Fitting a nanobody to the helices of a Clonostachys DUF5082 protein

A helical surface gives a binder little backbone to pair with, because most of its amides and carbonyls are already hydrogen bonded to one another. Recognition falls largely to side chains, and where charged and nonpolar ones lie close together, a binder has to cover the greasy patches without burying an unpartnered charge. That was the problem posed by the target here, a DUF5082 domain-containing protein from Clonostachys, or possibly one domain of it. All structures and changes in binding described here came from computation, and none was observed in an experiment.

Target sequence: MASITQLQYTEQRLAEEIQTTENTMAESVRRRKKLNEDFWPRYAQMGRHTDAAQQAKQQFQDDLHRMIEVEVLMKKRKTKLDAELANVRIQLDFLQ

Starting nanobody (VHH): EVQLVESGGGLVQAGGSLRLSCVASGIIQDFDFNAWYRQPPGNERDWVATILDDDPDYADSVKGRFTVSRDNAKNTLYLQMNSLEPEDTATYYCWDYAEDIWGQGTLVTVSS

A model of the two together, with the target as the first chain:
Amino acid sequence: MASITQLQYTEQRLAEEIQTTENTMAESVRRRKKLNEDFWPRYAQMGRHTDAAQQAKQQFQDDLHRMIEVEVLMKKRKTKLDAELANVRIQLDFLQ
Amino acid sequence: EVQLVESGGGLVQAGGSLRLSCVASGIIQDFDFNAWYRQPPGNERDWVATILDDDPDYADSVKGRFTVSRDNAKNTLYLQMNSLEPEDTATYYCWDYAEDIWGQGTLVTVSS
Repeated sequence: MASITQLQYTEQRLAEEIQTTENTMAESVRRRKKLNEDFWPRYAQMGRHTDAAQQAKQQFQDDLHRMIEVEVLMKKRKTKLDAELANVRIQLDFLQ
Repeated sequence: EVQLVESGGGLVQAGGSLRLSCVASGIIQDFDFNAWYRQPPGNERDWVATILDDDPDYADSVKGRFTVSRDNAKNTLYLQMNSLEPEDTATYYCWDYAEDIWGQGTLVTVSS
């Protein structure tokens, strides 16, 4: 049985959490794009079938995968927060 | 159960084009974080392209020649491959990150 004041506070908190989630995802996207841009010129300078080149390629694929994991998690979190915010706004509309 | 099925592979001459498809069977929750990988004969699987929502990214070796796209109404991921080279010869796999599943692959052979 939340008051209008409690619902307004929750609305603002959820909006802030959404923004933080979006910023985290955007930073991961930027880092992933930079990883890709930096890797390929470096890899081109290596002997393709050397152990060093294969290790570098494996590390690149591992790092790429890890960044995608962050982006997927942030998208799932944002979907949940959007639903919670919409629900709070429906309740505020009903009480006002 | 969700499964991915690749198709569209085949034999093509250098300079040619192919379009690969990857169809999700069953109910897929979020077909929006996807990738194409390829495994050349006798080599390890290599990243080719990623599409996250509407944001594609490509390995340097395919940039400008390959285009990844998606049609969510058909639960289908595409890879348009132009200006094919013998080095593109590989089995191509699609990947869905949300379900963490791979297709069985489709073979592309580019003859010189």

Residues are numbered sequentially along each chain, without an antibody numbering scheme. Every substitution was in the nanobody, and each mutant was built on and compared with the best design so far, called the reference. The first reference was the starting nanobody, which could not be placed reliably on the target.

The first mutant, p.Phe33Gly/p.Leu52Arg/p.Tyr97Arg, changed a residue in each CDR, none with a known partner. Its predicted affinity was lower, and it too lacked a reliable pose. It gave up considerable nonpolar surface and added positive charge, but without contacts the loss could not be traced to either.

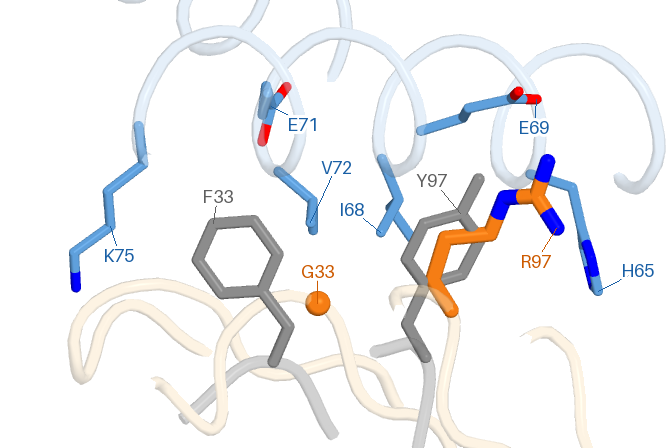
The p.Tyr97Arg and p.Phe33Gly sites with target His65, Ile68, Glu69, Glu71, Val72 and Lys75, showing old side chains in gray, new ones in orange and target residues in blue. Only one of the repeated predictions is pictured each time, with dashes for its possible hydrogen bonds; the text goes by what most predictions agree on, which may be fewer bonds.

In p.Pro56Tyr/p.Tyr97Asn, CDR2 gained an aromatic ring and CDR3 lost one, at positions with no assigned contacts. The pair was predicted to diminish binding. The placement stayed uncertain, leaving no structural explanation.

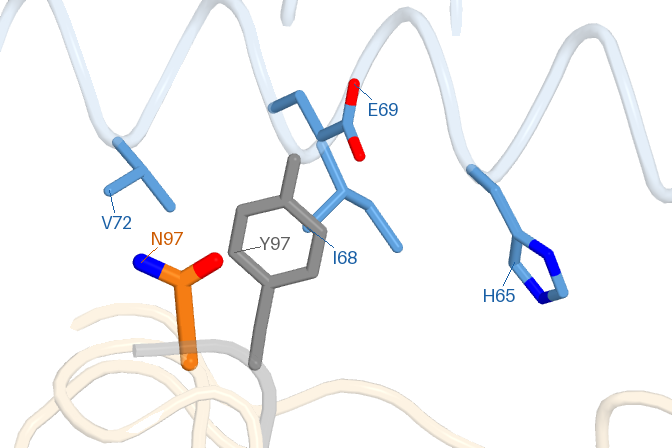
The p.Tyr97Asn site with target His65, Ile68, Glu69 and Val72.

Next, p.Asp55Gln/p.Asp57Gln turned CDR2 carboxylates, whose partners were unknown, into longer neutral amides. Predicted affinity fell. Glutamine can hydrogen bond but cannot form a salt bridge, although no dependable complex emerged to show whether that mattered.

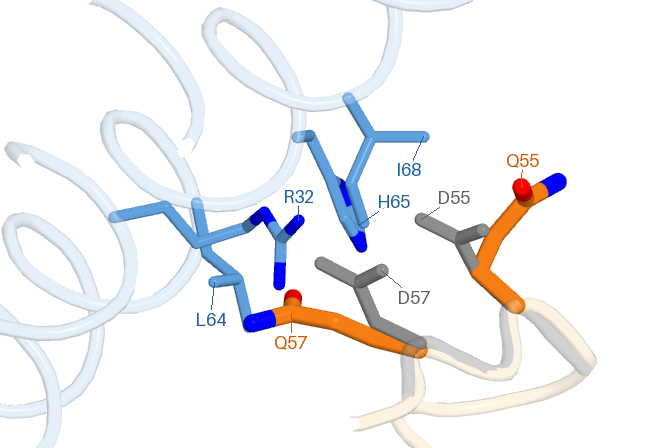
The p.Asp57Gln and p.Asp55Gln sites with target Arg32, Leu64, His65 and Ile68, the old binder overlaid on the new pose.

The mutant p.Asp32Gln/p.Asp53Glu/p.Asp57Ser neutralized aspartates in CDR1 and CDR2 and lengthened another, again with no contacts to go on. This was also predicted to weaken binding, and the nanobody remained unplaced.

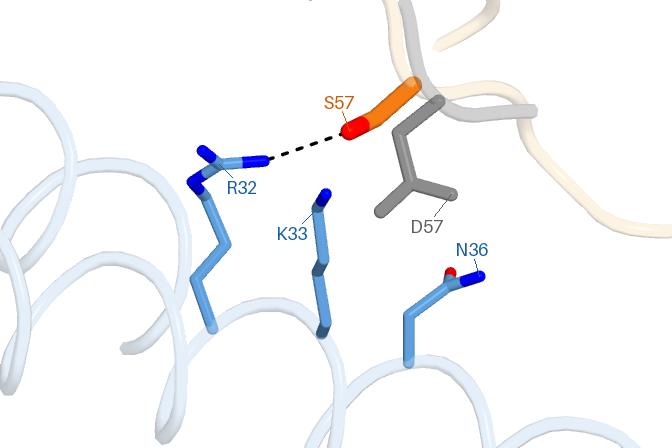
The p.Asp57Ser site with target Arg32, Lys33 and Asn36.

With p.Asp53Gly/p.Tyr97Phe, CDR2 lost a side chain and the CDR3 tyrosine lost its hydroxyl, neither having a defined partner. Predicted affinity was lower. Glycine can loosen a loop, but the pose was too doubtful to assign a cause.

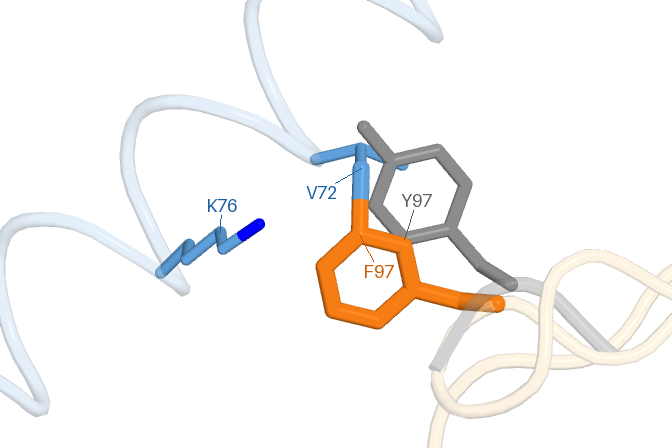
The p.Tyr97Phe site with target Val72 and Lys76, the old binder superposed on the new pose.

The substitutions p.Leu52Tyr/p.Pro56Trp/p.Asp57Thr brought aromatic bulk to CDR2 and removed a charge, all at positions of unknown role. Together they were predicted to diminish binding. The added rings did not settle the nanobody on any site.

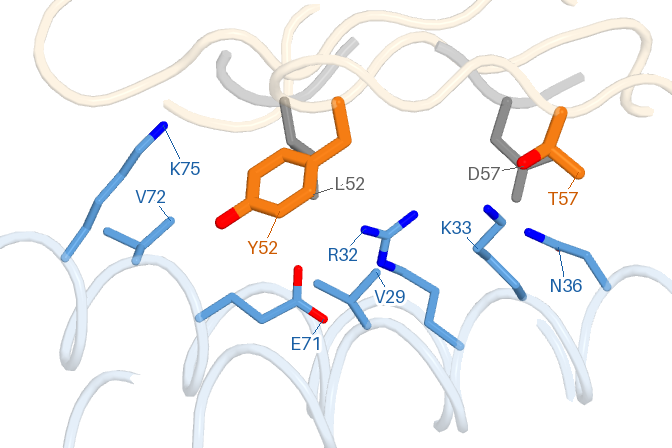
The p.Leu52Tyr and p.Asp57Thr sites with target Val29, Arg32, Lys33, Asn36, Glu71, Val72 and Lys75.

In p.Asp55Phe/p.Ala59Thr, a CDR2 acid became aromatic and a nearby alanine became a branched, polar residue. Neither original had a known contact. Computed affinity dropped, with no trustworthy interface to say why.

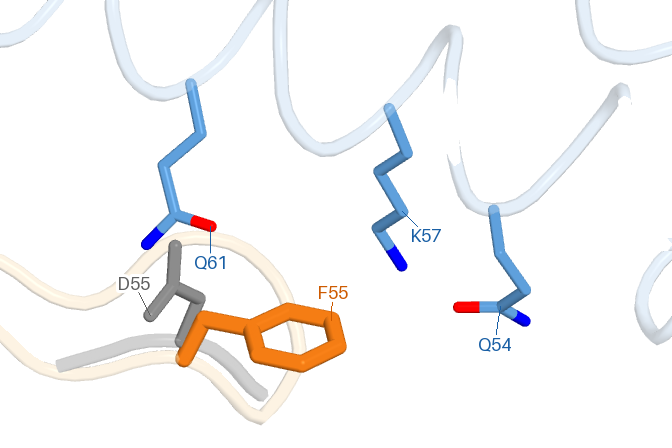
The p.Asp55Phe site with target Gln54, Lys57 and Gln61, the old binder overlaid on the new pose.

The mutant p.Leu52Gln/p.Tyr97Lys put a polar residue in CDR2 and a cationic one in CDR3, replacing side chains with no established partners. It had lower predicted affinity. Loss of hydrophobic surface was a possible reason, which its uncertain pose could not confirm.

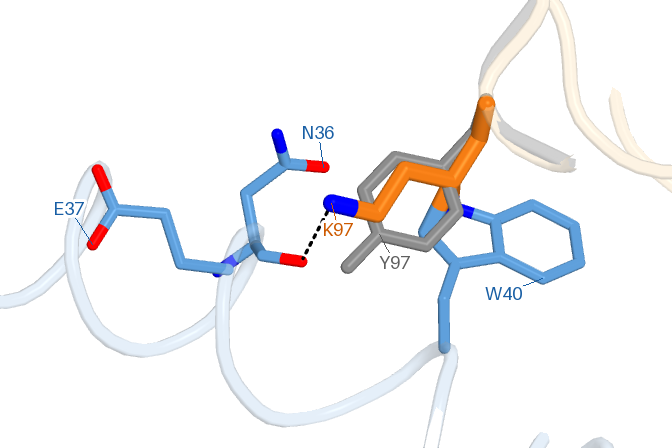
The p.Tyr97Lys site with target Asn36, Glu37 and Trp40, the old binder superposed on the new pose.

Then p.Asp30Gly/p.Asn34Met/p.Tyr97Phe removed polar groups from CDR1 and CDR3, where contacts were still undefined. The combination was predicted to reduce binding. Being less polar was not enough to give the nanobody a definite position.

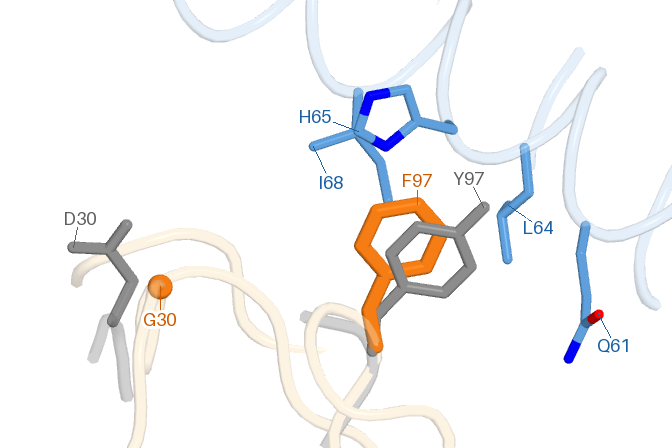
The p.Tyr97Phe and p.Asp30Gly sites with target Gln61, Leu64, His65 and Ile68, the old binder overlaid on the new pose.

In p.Phe33Leu/p.Asp57Arg, a CDR1 ring became aliphatic and a CDR2 charge was reversed, with no partner known for either. Predicted affinity was lower than the reference's, and the unresolved complex offered no explanation.

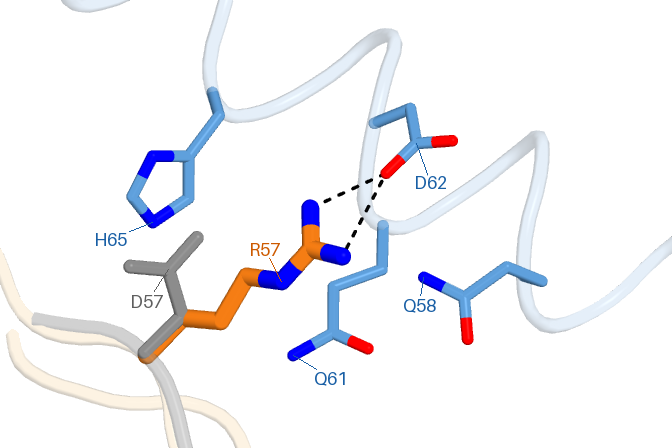
The p.Asp57Arg site with target Gln58, Gln61, Asp62 and His65, the old binder superposed on the new pose.

The mutant p.Asp53Glu/p.Asp55Thr/p.Asp57Pro reworked the CDR2 aspartates, none of which had an assigned contact. These changes were predicted to diminish binding. Proline restricts the backbone and the loop had lost negative charge, but no firm pose tied either to the result.

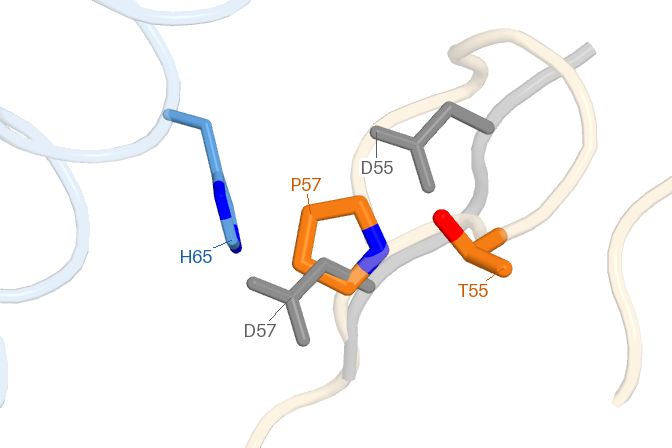
The p.Asp57Pro and p.Asp55Thr sites with target His65, the old binder overlaid on the new pose.

With p.Asp55Glu/p.Ala59Tyr, CDR2 kept its charge while two residues without known contacts grew larger. Predicted affinity again went down. The binding mode was undetermined, and the starting nanobody remained the reference.

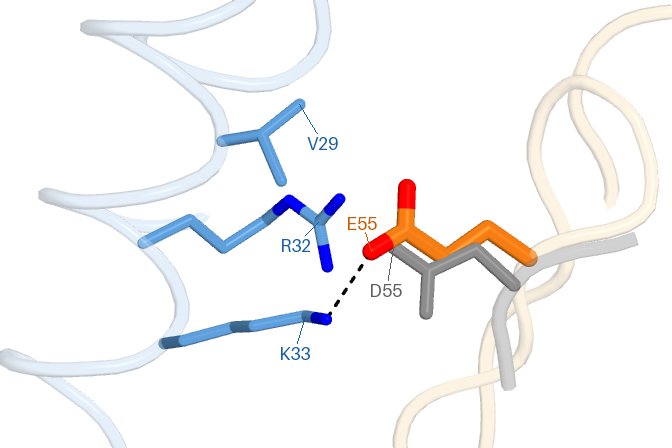
The p.Asp55Glu site with target Val29, Arg32 and Lys33.

The mutant p.Tyr58Glu/p.Ala98Ile exchanged a CDR2 ring for an acid and enlarged a CDR3 alanine, neither with a known partner. Its predicted affinity was far higher, and the nanobody now took up a well-defined position. Binder Ile98 packed against target Val72, while binder Glu58 made a backbone hydrogen bond to target Asn36. Isoleucine reaches a neighboring aliphatic side chain more readily than alanine does, so it plausibly supplied a hydrophobic anchor, though this mutant alone could not separate the substitutions. Both were carried into the new reference.

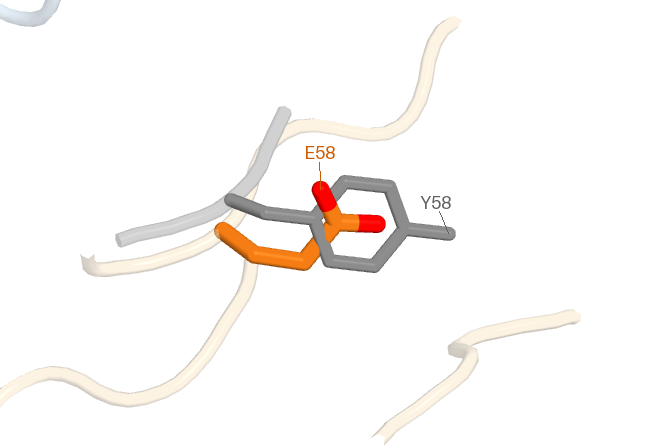
The p.Tyr58Glu site, with no target residue near enough to be drawn.

In p.Glu58Tyr/p.Tyr97Phe, position 58 returned to its original residue and position 97 lost its hydroxyl. Binder Glu58 had made the backbone bond to target Asn36, and binder Tyr97 had rested against target His65 and Ile68. The pair was predicted to boost binding and became the reference. Tyr58 kept the backbone bond, and Phe97 kept the same neighbors, so the contacts did not explain the gain. Phenylalanine may have been easier to bury beside Ile68, but the restored tyrosine could equally have helped. Glu58 was evidently dispensable, which pointed to Ile98 as the useful part of the previous step. The earlier mutants containing Phe97 had lacked that isoleucine and carried other changes.

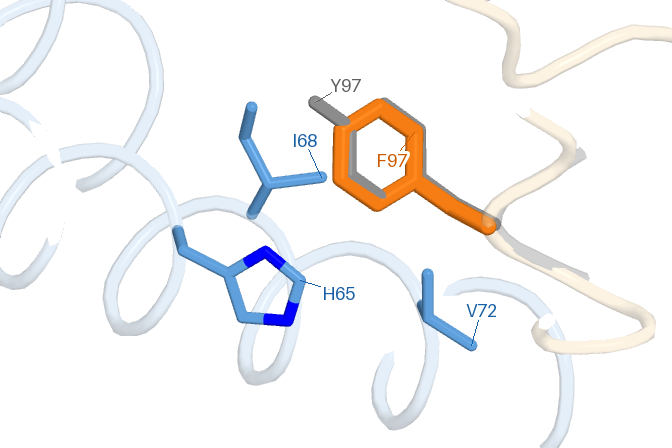
The p.Tyr97Phe site with target His65, Ile68 and Val72.

The substitutions p.Asp30Gly/p.Asp32Lys/p.Ile98Asn came next. Binder Asp30 had only grazed target Lys75, Asp32 had formed a salt bridge with that lysine, and Ile98 had packed against target Val72. Predicted affinity was far lower, and the defined pose was lost. The charge reversal would have set a lysine opposite Lys75, while asparagine offered a polar amide to a valine that cannot hydrogen bond through its side chain. Either could have been damaging, and a contribution from the glycine could not be excluded.

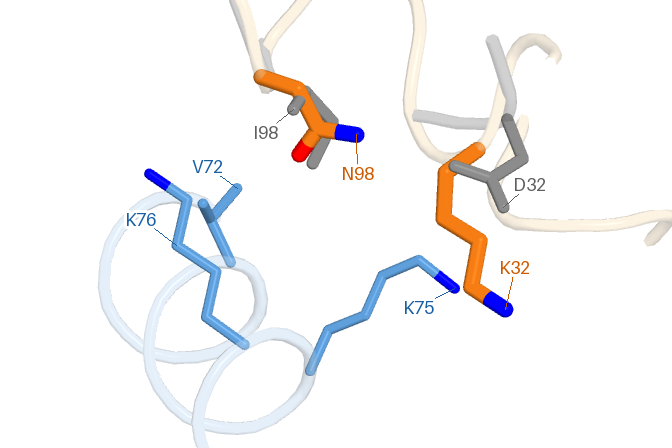
The p.Ile98Asn and p.Asp32Lys sites with target Val72, Lys75 and Lys76, the mutant overlaid on the earlier design's pose.

In p.Thr50Asp/p.Phe97Ser, the binder's CDR2 threonine had lightly brushed target Arg32 and Ile68, and its phenylalanine had lain against target His65 and Ile68. The change was predicted to diminish binding sharply, and no reliable pose remained. Serine was probably too small and polar to replace the ring's packing. Aspartate might have paired with Arg32, but it would also have put a charge beside Ile68, so both substitutions may have spoiled the same nonpolar patch.

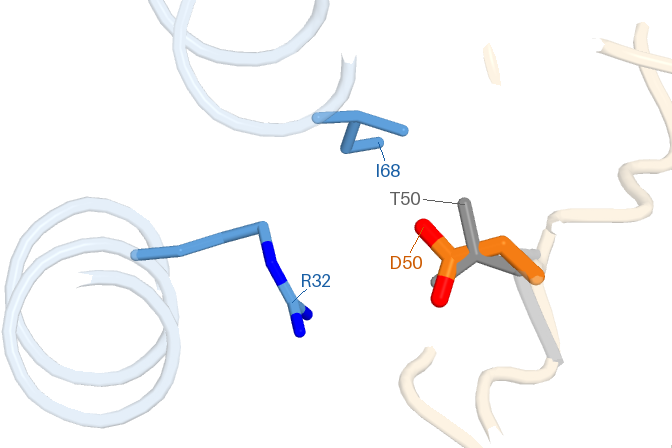
The p.Thr50Asp site with target Arg32 and Ile68, the mutant superposed on the earlier design's pose.

The mutant p.Pro56Thr/p.Asp57Tyr altered adjacent CDR2 residues. Binder Pro56 had made a backbone hydrogen bond to target Lys33, and Asp57 had hydrogen bonded to target Asn36. Predicted affinity was essentially unchanged, so the reference stayed. Thr56 made only a glancing contact with Asn36, whereas Tyr57 hydrogen bonded to target Arg32 and packed against Arg32, Asn36 and Leu64. Binder Asp55 gained a salt bridge to Arg32, and binder Asp60 gained packing and a hydrogen bond with target Tyr43. Against this, the framework lost Arg45's backbone bond to target Gln61, Asp46's salt bridge to target Lys57, and Trp47's packing on target Asn36. The gains and losses appeared to cancel.

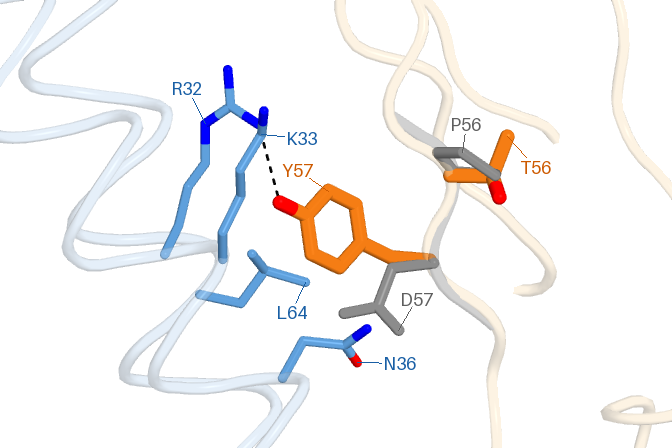
The p.Asp57Tyr and p.Pro56Thr sites with target Arg32, Lys33, Asn36 and Leu64, the old binder overlaid on the new pose.

With p.Pro56Trp/p.Ala59Trp, tryptophans replaced the binder proline whose backbone bonded to target Lys33 and the alanine that sat against target Trp40. Predicted affinity fell steeply. Trp56 found no lasting partner, although Trp59 packed against target Trp40, Tyr43, Lys57 and Phe60. Binder Asp55 gained a salt bridge to target Arg32 and Ile98 a backbone bond to target Lys76, but binder Trp47 and Tyr58 both lost their hold on target Asn36. The bulky rings may have displaced CDR2 from its seat, though the contacts alone did not account for so large a drop.

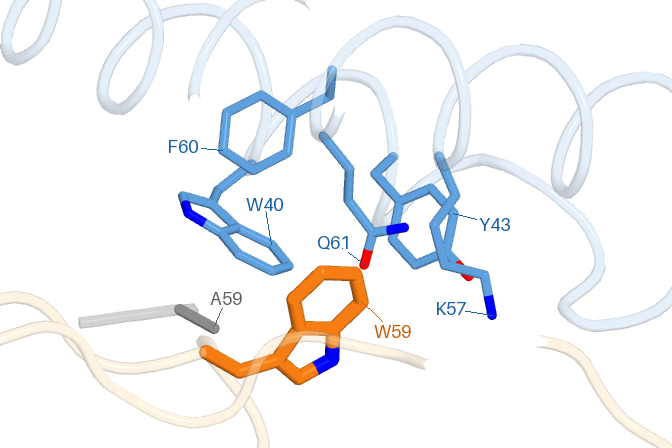
The p.Ala59Trp site with target Trp40, Tyr43, Lys57, Phe60 and Gln61.

The mutant p.Asp57Tyr/p.Phe97Leu/p.Ile98Val combined a CDR2 ring with smaller hydrophobic residues in CDR3. Binder Asp57 had hydrogen bonded to target Asn36, Phe97 had covered target His65 and Ile68, and Ile98 had packed against target Val72. This set was predicted to boost binding and became the reference. The pose shifted, with Leu97 taking over Val72 and Val98 packing against target Lys75 and Lys76 and making a backbone hydrogen bond to Lys76. Tyr57 again hydrogen bonded to target Arg32 and lay against Arg32, Asn36 and Leu64, a setting suited to a ring with a polar tip.

Binder Trp47 moved from target Asn36 to His65, Asp55 formed a salt bridge with target Arg32, and Asp60 hydrogen bonded to target Tyr43. The bonds from binder Arg45 to target Gln61 and from Asp46 to target Lys57 were lost. A similar rearrangement had brought no predicted gain when Tyr57 came with Thr56, so the smaller CDR3 residues, the retained Pro56, or both may have made the difference.

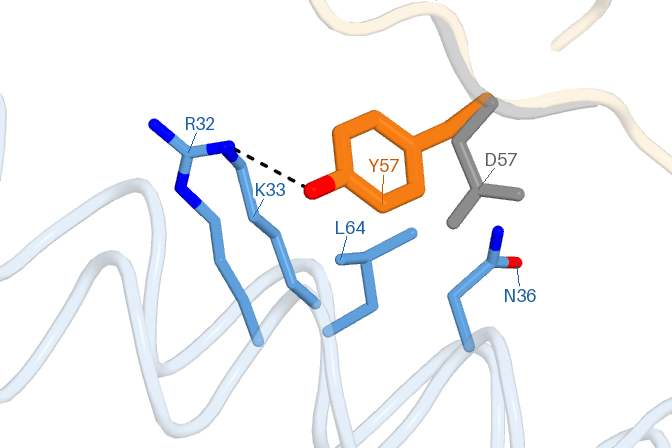
The p.Asp57Tyr site with target Arg32, Lys33, Asn36 and Leu64, the old binder superposed on the new pose.

That mutant was the best design overall. It differed from the start by p.Asp57Tyr/p.Tyr97Leu/p.Ala98Val, with far higher predicted affinity and a confidently modelled interface.

Final nanobody: EVQLVESGGGLVQAGGSLRLSCVASGIIQDFDFNAWYRQPPGNERDWVATILDDDPYYADSVKGRFTVSRDNAKNTLYLQMNSLEPEDTATYYCWDLVEDIWGQGTLVTVSS

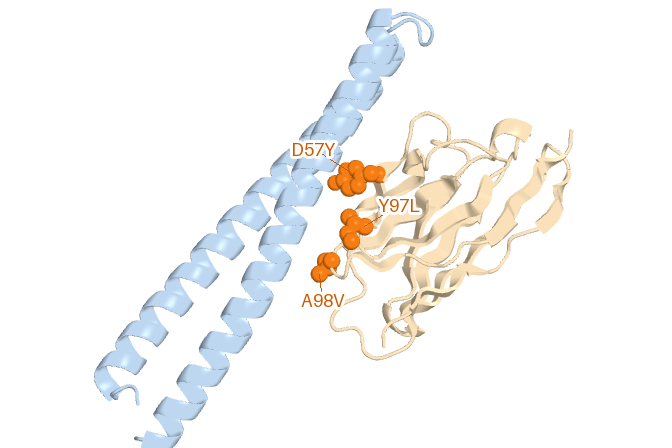
The whole final complex, with the target in pale blue, the binder in pale orange and the side chains that differ from the start as orange spheres.

The predictions favored a binder that covered the target's nonpolar stretch from Leu64 to Val72 and met the surrounding basic residues with acids. Positions 97 and 98 did best with hydrophobic side chains, finally leucine on target Val72 and valine against Lys75 and Lys76. Binder Phe33 packed against target Glu71, Val72 and Lys75, Leu52 against Arg32 and Ile68, and framework Trp47 against Gln61, Leu64 and His65. Tyrosine at binder position 57 provided both packing and a hydrogen bond at target Arg32, but was favored only together with the CDR3 changes.

Around that core, binder Asp32 paired with target Lys75, and Asp55 with target Arg32 and Lys33. Framework Asp60 formed salt bridges with target Arg48 and Lys57, hydrogen bonded to Tyr43, and joined binder Lys63 against target Trp40. The predictions argued for keeping those acids and for avoiding a positive charge at binder position 32, small polar residues at 97 or 98, an acid at 50, and paired tryptophans at 56 and 59. Each of those warnings rested on a mutant with several substitutions, so they were firmer as a description of the preferred chemistry than as verdicts on single residues.